Sequence changes in a nanobody designed against an archaeal MoaD/ThiS family protein

The target is a MoaD/ThiS family protein from Archaea.

Target sequence: MEIRFSGRDHEETVEFEGNITVREALLKAKIQPSTVIVSLDENIIPHSAIIKSNLELKVTTVSSGG

Starting nanobody, numbered sequentially along the chain: DVQLVESGGGLVQPGGSLRLSCAASGFISSLRAMGWFRQAPGKEREFIGGIALRGGVEYYAVSVKGRFTISRDNSKNTLYLQMNSLRPEDTAVYYCAATSRKGSVVNDNYDYWGQGTLVTVSS

Structure prediction before any mutation:
């Protein structure tokens, strides 16, 4: 299975087996989780969310101060 | 508008299991997320888990992770909550909620709410 991360600063695809969290997928894509928010269909999902299928996720770079 | 109807609540012993259902009807094509919340007497309403309506992305509160599982039957527009290893502290009214709004899916500002179904875990 694969996850595509896309956004202004990122364009990455990650392959995985079984279930993976958003945080784990970001780390596989070499994206620091603390620097981004992740959206699916314009809704922000938590980094602890579990991915069970092929997805395209929007990644938005943010810093503290938001 | 969207109507949500919960069912499946009842009395269950500690360690037991229960499956809740939430049937969604009406104008559901605009929904972005659905989730389960609960409220025990005298407590604030608590997010327990949810699902983004595209794909299989699930998210759970720490208090229920590993014990509760959310699933959806897209052909029936029904959201399920499988509750295992129930504890007395899981006693609450359980609400199904859905939203078409942008925002964090773990917040309780969802657009649509069901009437609630009571789950009692008797020790």
């Amino acid at each position: 299975m694969e996850i595509r991360f896309s956004g202004r600063d990122h364009e990455e695809t990650v392959e995985f087996e079984g279930n993976i969290t958003v945080r784990e997928a970001l780390l596989k894509a070499k994206i620091q989780p603390s620097t981004v928010i992740v959206s699916l269909d314009e809704n922000i999902i938590p980094h602890s969310a579990i991915i069970k299928s092929n997805l395209e996720l929007k990644v938005t770079t943010v810093s503290s101060g938001g | 508008d969207v109507q949500l109807v919960e069912s499946g609540g009842g009395l269950v012993q500690p360690g037991g299991s229960l499956r809740l259902s939430c049937a969604a009807s009406g104008f559901i094509s605009s929904l972005r997320a659905m989730g389960w919340f609960r409220q025990a007497p005298g407590k604030e309403r608590e997010f327990i888990g949810g699902i983004a309506l595209r794909g299989g992305v699930e998210y759970y509160a720490v208090s229920v992770k590993g014990r509760f599982t959310i699933s959806r039957d897209n052909s029936k527009n029904t959201l399920y909550l499988q509750m295992n290893s129930l504890r007395p502290e899981d006693t609450a009214v359980y609400y199904c909620a859905a939203t078409s709004r942008k925002g964090s899916v773990v917040n309780d500002n969802y657009d649509y709410w069901g009437q609630g179904t009571l789950v009692t875990v008797s020790s």

The structures and binding outcomes described here are all predictions, with no affinity measurements behind them.

Round 1. With R54E and G56S in CDR2 and V105T in CDR3, the nanobody is expected to be a weaker binder than the starting design, which remains the incumbent. The changes reverse a charge, replace a flexible glycine and make a hydrophobic position polar. Neither design is placed reliably on the target, so contacts cannot explain the loss.

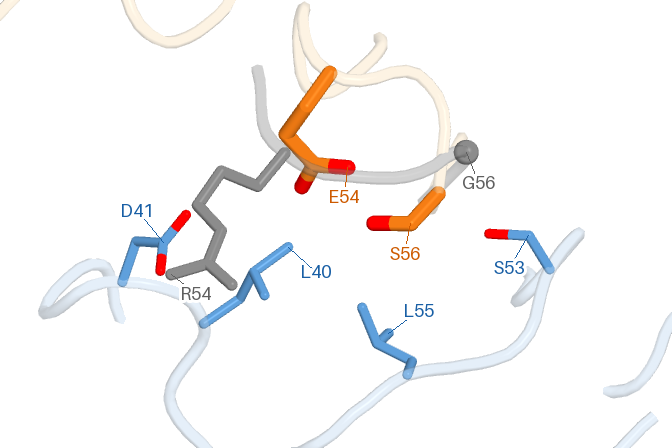
Binder changes G56S and R54E near target L40, D41, S53 and L55, with old side chains in gray, new ones in orange and target residues in blue. Only one of the repeated predictions is pictured each time, with dashes for its possible hydrogen bonds; a bond that most other predictions lack is treated as absent in the text.

Round 2. V57A and E58N in CDR2, together with R101N in CDR3, give what is expected to be a weaker binder. Two charged side chains become neutral amides and a valine is shortened. The binding geometry is uncertain before and after, and the set is dropped.

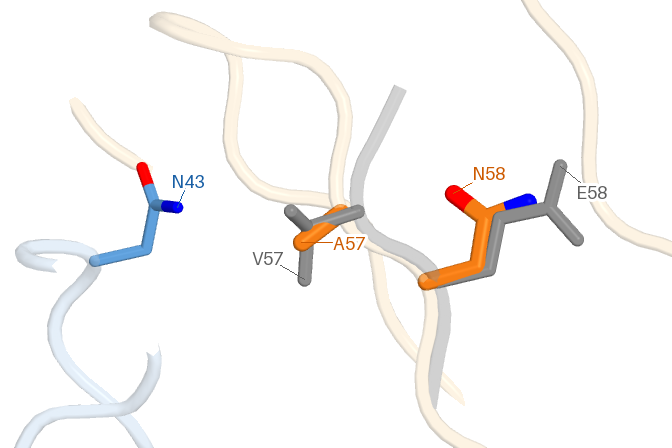
Binder changes V57A and E58N near target N43, with the old binder laid onto the new pose.

Round 3. V105I in CDR3 leaves predicted binding about the same. Unlike the incumbent, the variant has a definable contact, a hydrogen bond between the backbones of binder I105 and target I44. Such a bond does not directly involve the added methyl group, and the incumbent keeps V105.

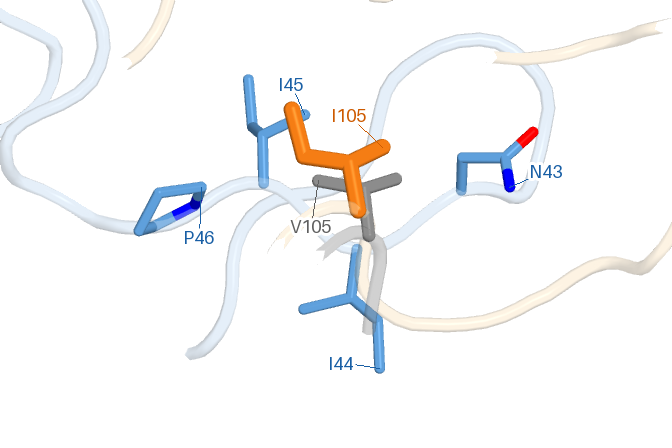
Binder change V105I beside target N43, I44, I45 and P46.

Round 4. Combining E58L in CDR2 with R101Q and G103N in CDR3 is expected to make a weaker binder, and the incumbent stands. As in round 2, binder positions 58 and 101 both lose their charge. One or both original residues may therefore be useful, although there is no dependable model of either complex to confirm this.

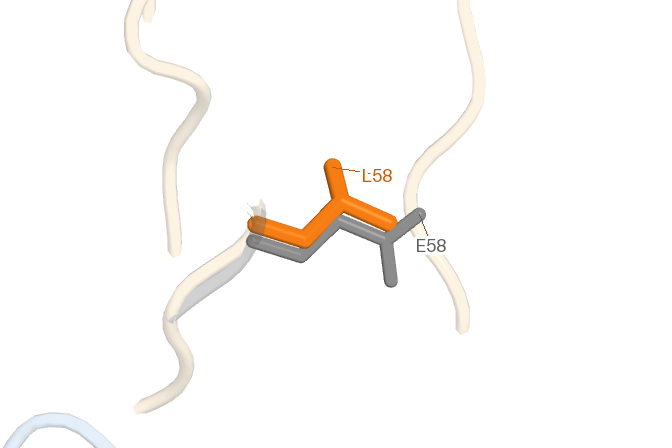
Binder change E58L, with the old binder laid onto the new pose and no target residue close enough to draw.

Round 5. G55A alone yields a nanobody that is expected to be a weaker binder, so it is set aside. Alanine adds a methyl group and narrows the backbone angles open to CDR2. That restriction may be costly in this background, but the loop's position on the target is unresolved.

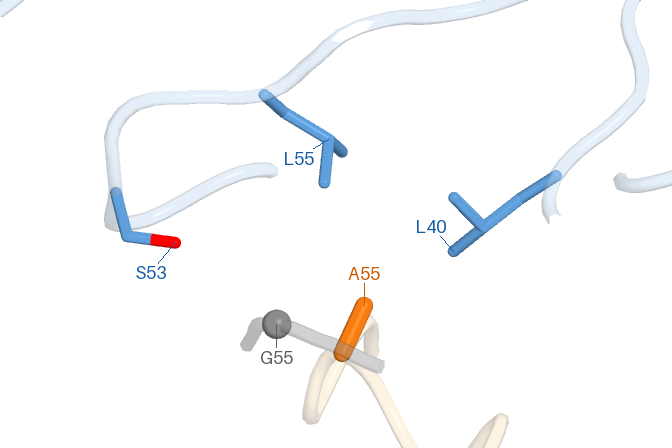
Binder change G55A near target L40, S53 and L55.

Round 6. The CDR3 variant G103R is expected to be a weaker binder than the incumbent and does not replace it. A long, positively charged side chain takes the place of the smallest residue. Without trustworthy contacts, the effects of bulk, charge and lost flexibility cannot be separated.

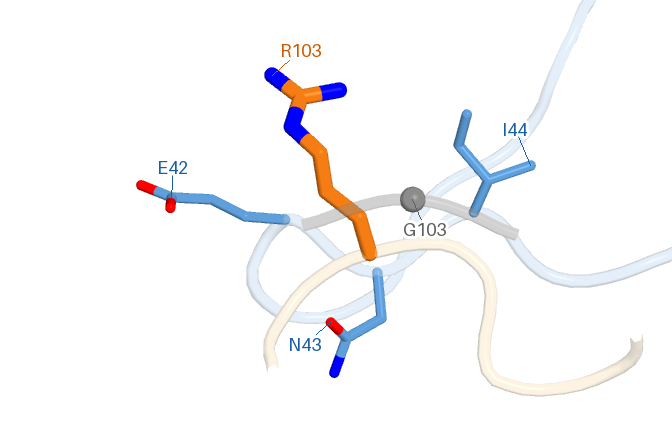
Binder change G103R beside target E42, N43 and I44.

Round 7. R32K, R54F and K102Q, one in each CDR, together lower the expected binding strength and are discarded. Two positive charges disappear, while binder position 32 keeps its charge but loses arginine's broad hydrogen-bonding group. Neither complex is defined well enough to show which change matters.

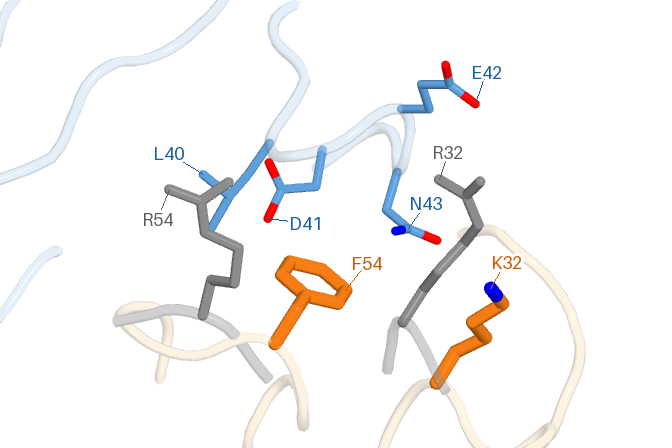
Binder changes R54F and R32K near target L40, D41, E42 and N43.

Round 8. S104G in CDR3 is expected to produce a weaker binder, and the serine stays. Removing the side chain may loosen the loop, though this is an inference from general chemistry, with no reliable contacts to support it.

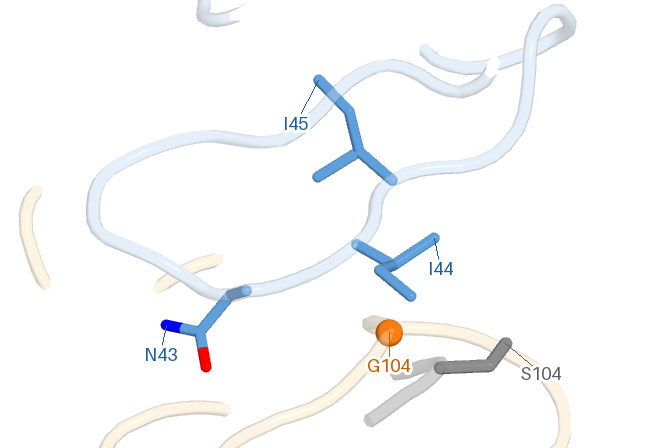
Binder change S104G beside target N43, I44 and I45.

Round 9. With V106G, a weaker binder is again expected, and the incumbent is retained. CDR3 loses a branched hydrophobic side chain and gains backbone freedom. Either could be unfavorable, but how the two designs sit on the target is unclear.

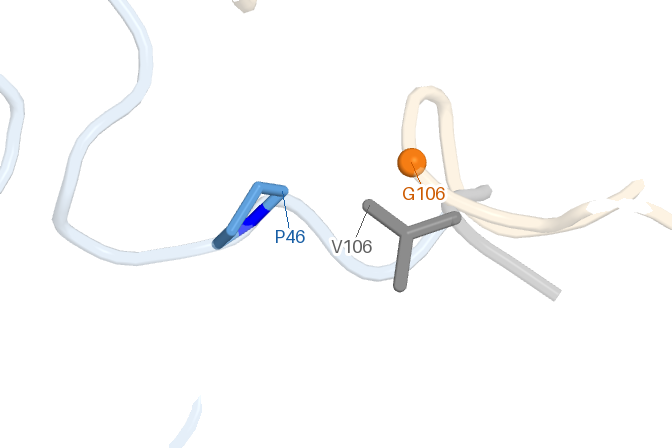
Binder change V106G next to target P46.

Round 10. The variant carrying R54L in CDR2 and T99E and G103Y in CDR3 is expected to be a weaker binder and is not kept. It shifts the net charge in the negative direction and puts an aromatic ring in place of a glycine. The modelled complexes are too uncertain to identify a cause.

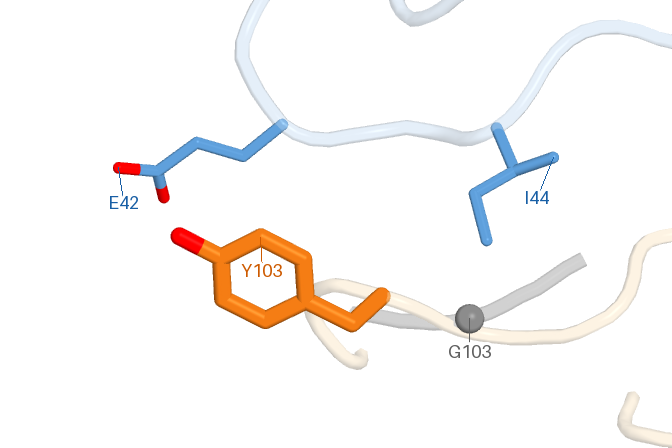
Binder change G103Y near target E42 and I44.

Round 11. V57A by itself is expected to bind about as well as the incumbent, which stays in place. Neither design has a settled orientation on the target. Because the smaller side chain is tolerated, the loss in round 2 more likely arises from E58N, R101N or the combination of changes.

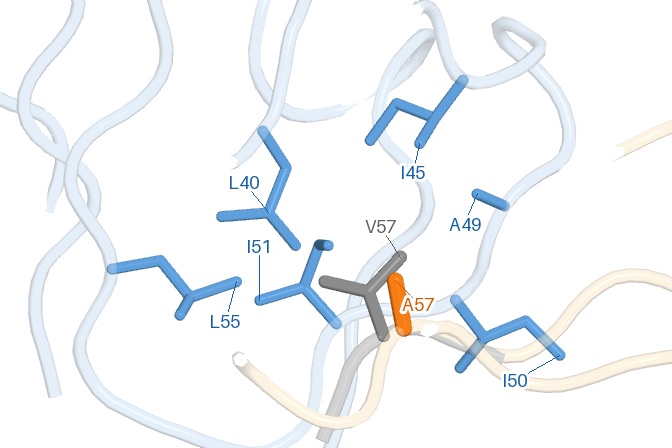
Binder change V57A among target L40, I45, A49, I50, I51 and L55.

Round 12. V57K in CDR2, with T99S and K102N in CDR3, is expected to give a weaker binder, leaving the incumbent as it is. In effect, a positive charge moves from one loop to the other and binder position 99 loses a methyl group. No firm contacts are available to account for the result.

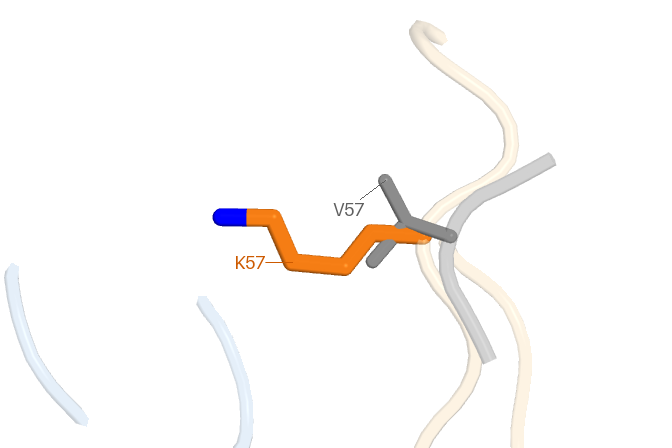
Binder change V57K, with the old binder laid onto the new pose and no target residue near enough to show.

Round 13. S104D in CDR3 is expected to be a far stronger binder and becomes the incumbent. Where the serine design has no well-defined placement, binder D104 now rests against target I44. Next to it, the backbone of binder G103 forms hydrogen bonds with target E42, N43 and I44. Contact between an aspartate and a hydrophobic isoleucine hardly explains so large a gain. One possibility is that aspartate favors a loop shape suited to backbone pairing more than serine or glycine does.

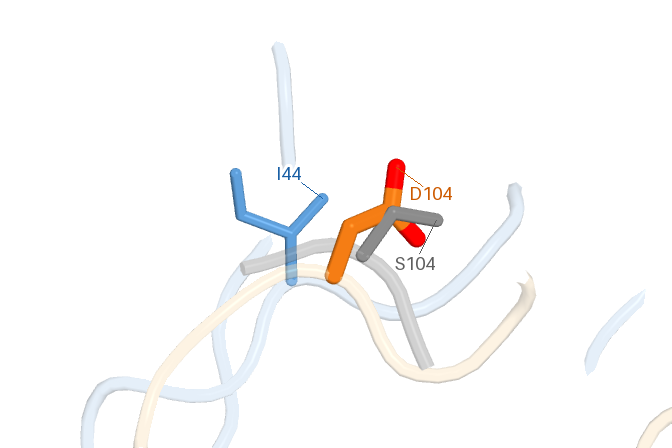
Binder change S104D next to target I44.

Round 14. Adding G55A and G56L in CDR2 and G103T in CDR3 gives what is expected to be a stronger binder, and all three are carried forward. Binder G56 has no persistent target contact, whereas L56 lies against target K52 and S53 and pairs its backbone with that of K52. Binder position 55 trades a backbone hydrogen bond to target S53 for packing against target L40. Binder T103 keeps the backbone bonds to target N43 and I44 but loses the one to E42. The unchanged binder E58 also gains packing against target I50 and K52. Broader CDR2 contact plausibly underlies the gain, but no single change can be credited, and G55A alone is unfavorable in the background of round 5.

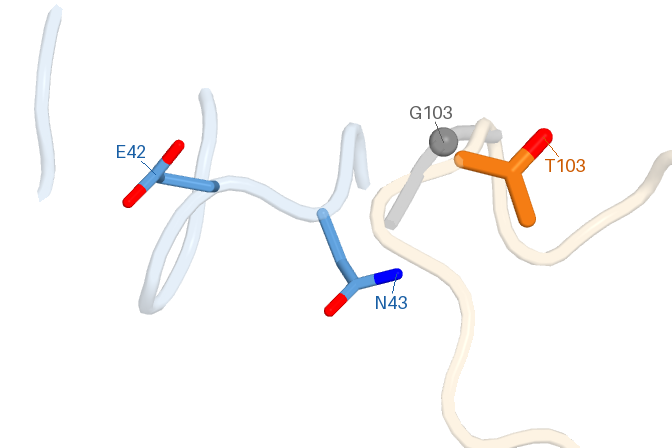
Binder change G103T beside target E42 and N43.

Round 15. A52L in CDR2 is expected to make a stronger binder, which takes over as the incumbent. Binder A52 only grazes target L40, while the longer leucine fits against both L40 and I45 of the target. Binder A55 and V57 lose their packing against target L40, so L52 seems to cover this hydrophobic patch well enough to outweigh those losses.

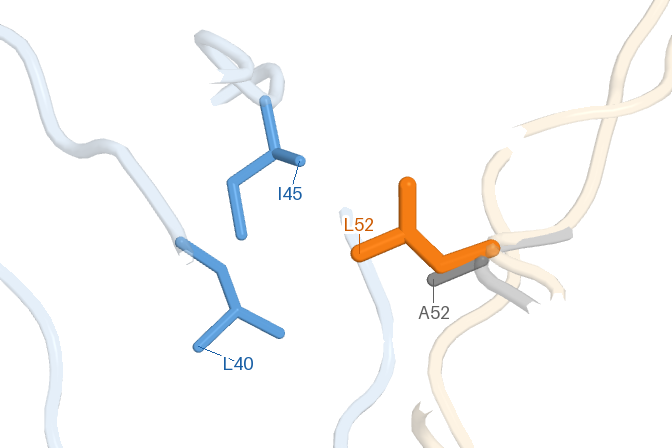
Binder change A52L beside target L40 and I45.

Round 16. With L52Y, R54Y and A55I, all in CDR2, the design is expected to be a far weaker binder, and the incumbent is kept. Before the changes, binder L52 packs against target L40 and I45, binder R54 just brushes target D41, and binder A55 makes only glancing contact with target L40 and L55. Afterwards the nanobody can no longer be placed with confidence. Two aromatic rings and a branched side chain may crowd the interface or distort the loop, but their separate effects are unknown.

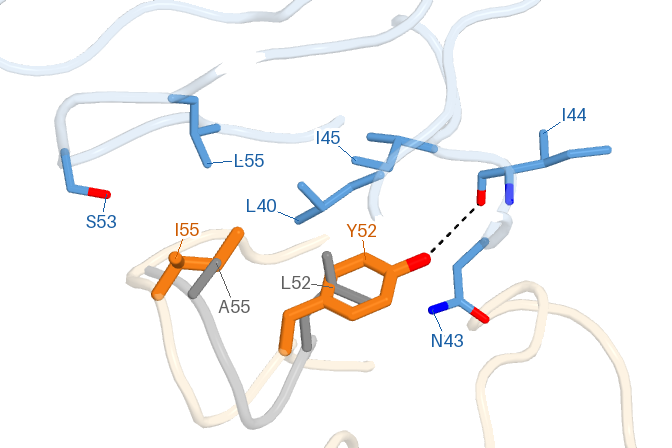
Binder changes L52Y and A55I among target L40, N43, I44, I45, S53 and L55.

The best design overall comes from round 15 and carries A52L, G55A, G56L, G103T and S104D. It is expected to be a far stronger binder than the starting nanobody, and its interface is predicted with confidence.

Final sequence: DVQLVESGGGLVQPGGSLRLSCAASGFISSLRAMGWFRQAPGKEREFIGGILLRALVEYYAVSVKGRFTISRDNSKNTLYLQMNSLRPEDTAVYYCAATSRKTDVVNDNYDYWGQGTLVTVSS

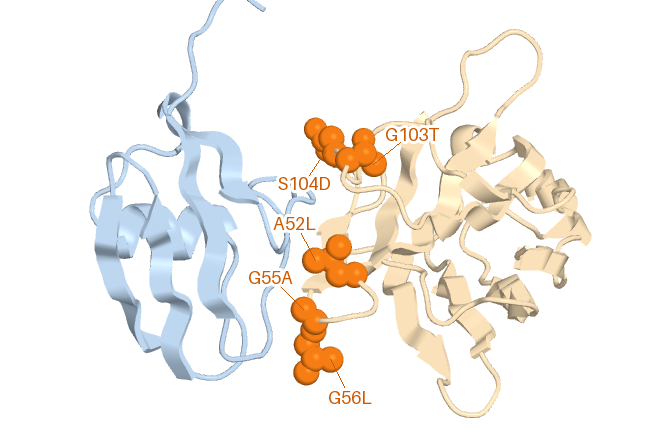
The whole final complex, with the target in pale blue, the binder in pale orange and side chains that differ from the start as orange spheres.

The predictions favor a binder that follows the target loop from L40 to S53, combining backbone hydrogen bonds with compact hydrophobic contacts. In CDR3, aspartate at position 104, against target I44, gives the largest gain traceable to one change. Around it, the backbones of binder T103 and V105 pair with target I44, and those of binder R101 and T103 bond to target N43. Binder V105 and V106 supply small hydrophobic side chains for target I45 and P46, respectively.

In CDR2, the predictions favor leucine over alanine at position 52, where it covers target L40 and I45. Binder L56, against target K52 and S53, is supported only as part of a combined change. Binder Y59 contacts target P46 and A49, and the neighboring framework residue Y60 contacts target I50. Three salt bridges complete the modelled interface, joining binder R32 to target D41, binder K102 to target E42, and binder E58 to target K52.

The predictions argue for keeping those three charged binder residues, although each is replaced only alongside other changes. They also disfavor glycine at binder positions 104 and 106 and arginine at 103, all tested in the starting background, as well as the bulky combination of tyrosines at 52 and 54 with isoleucine at 55.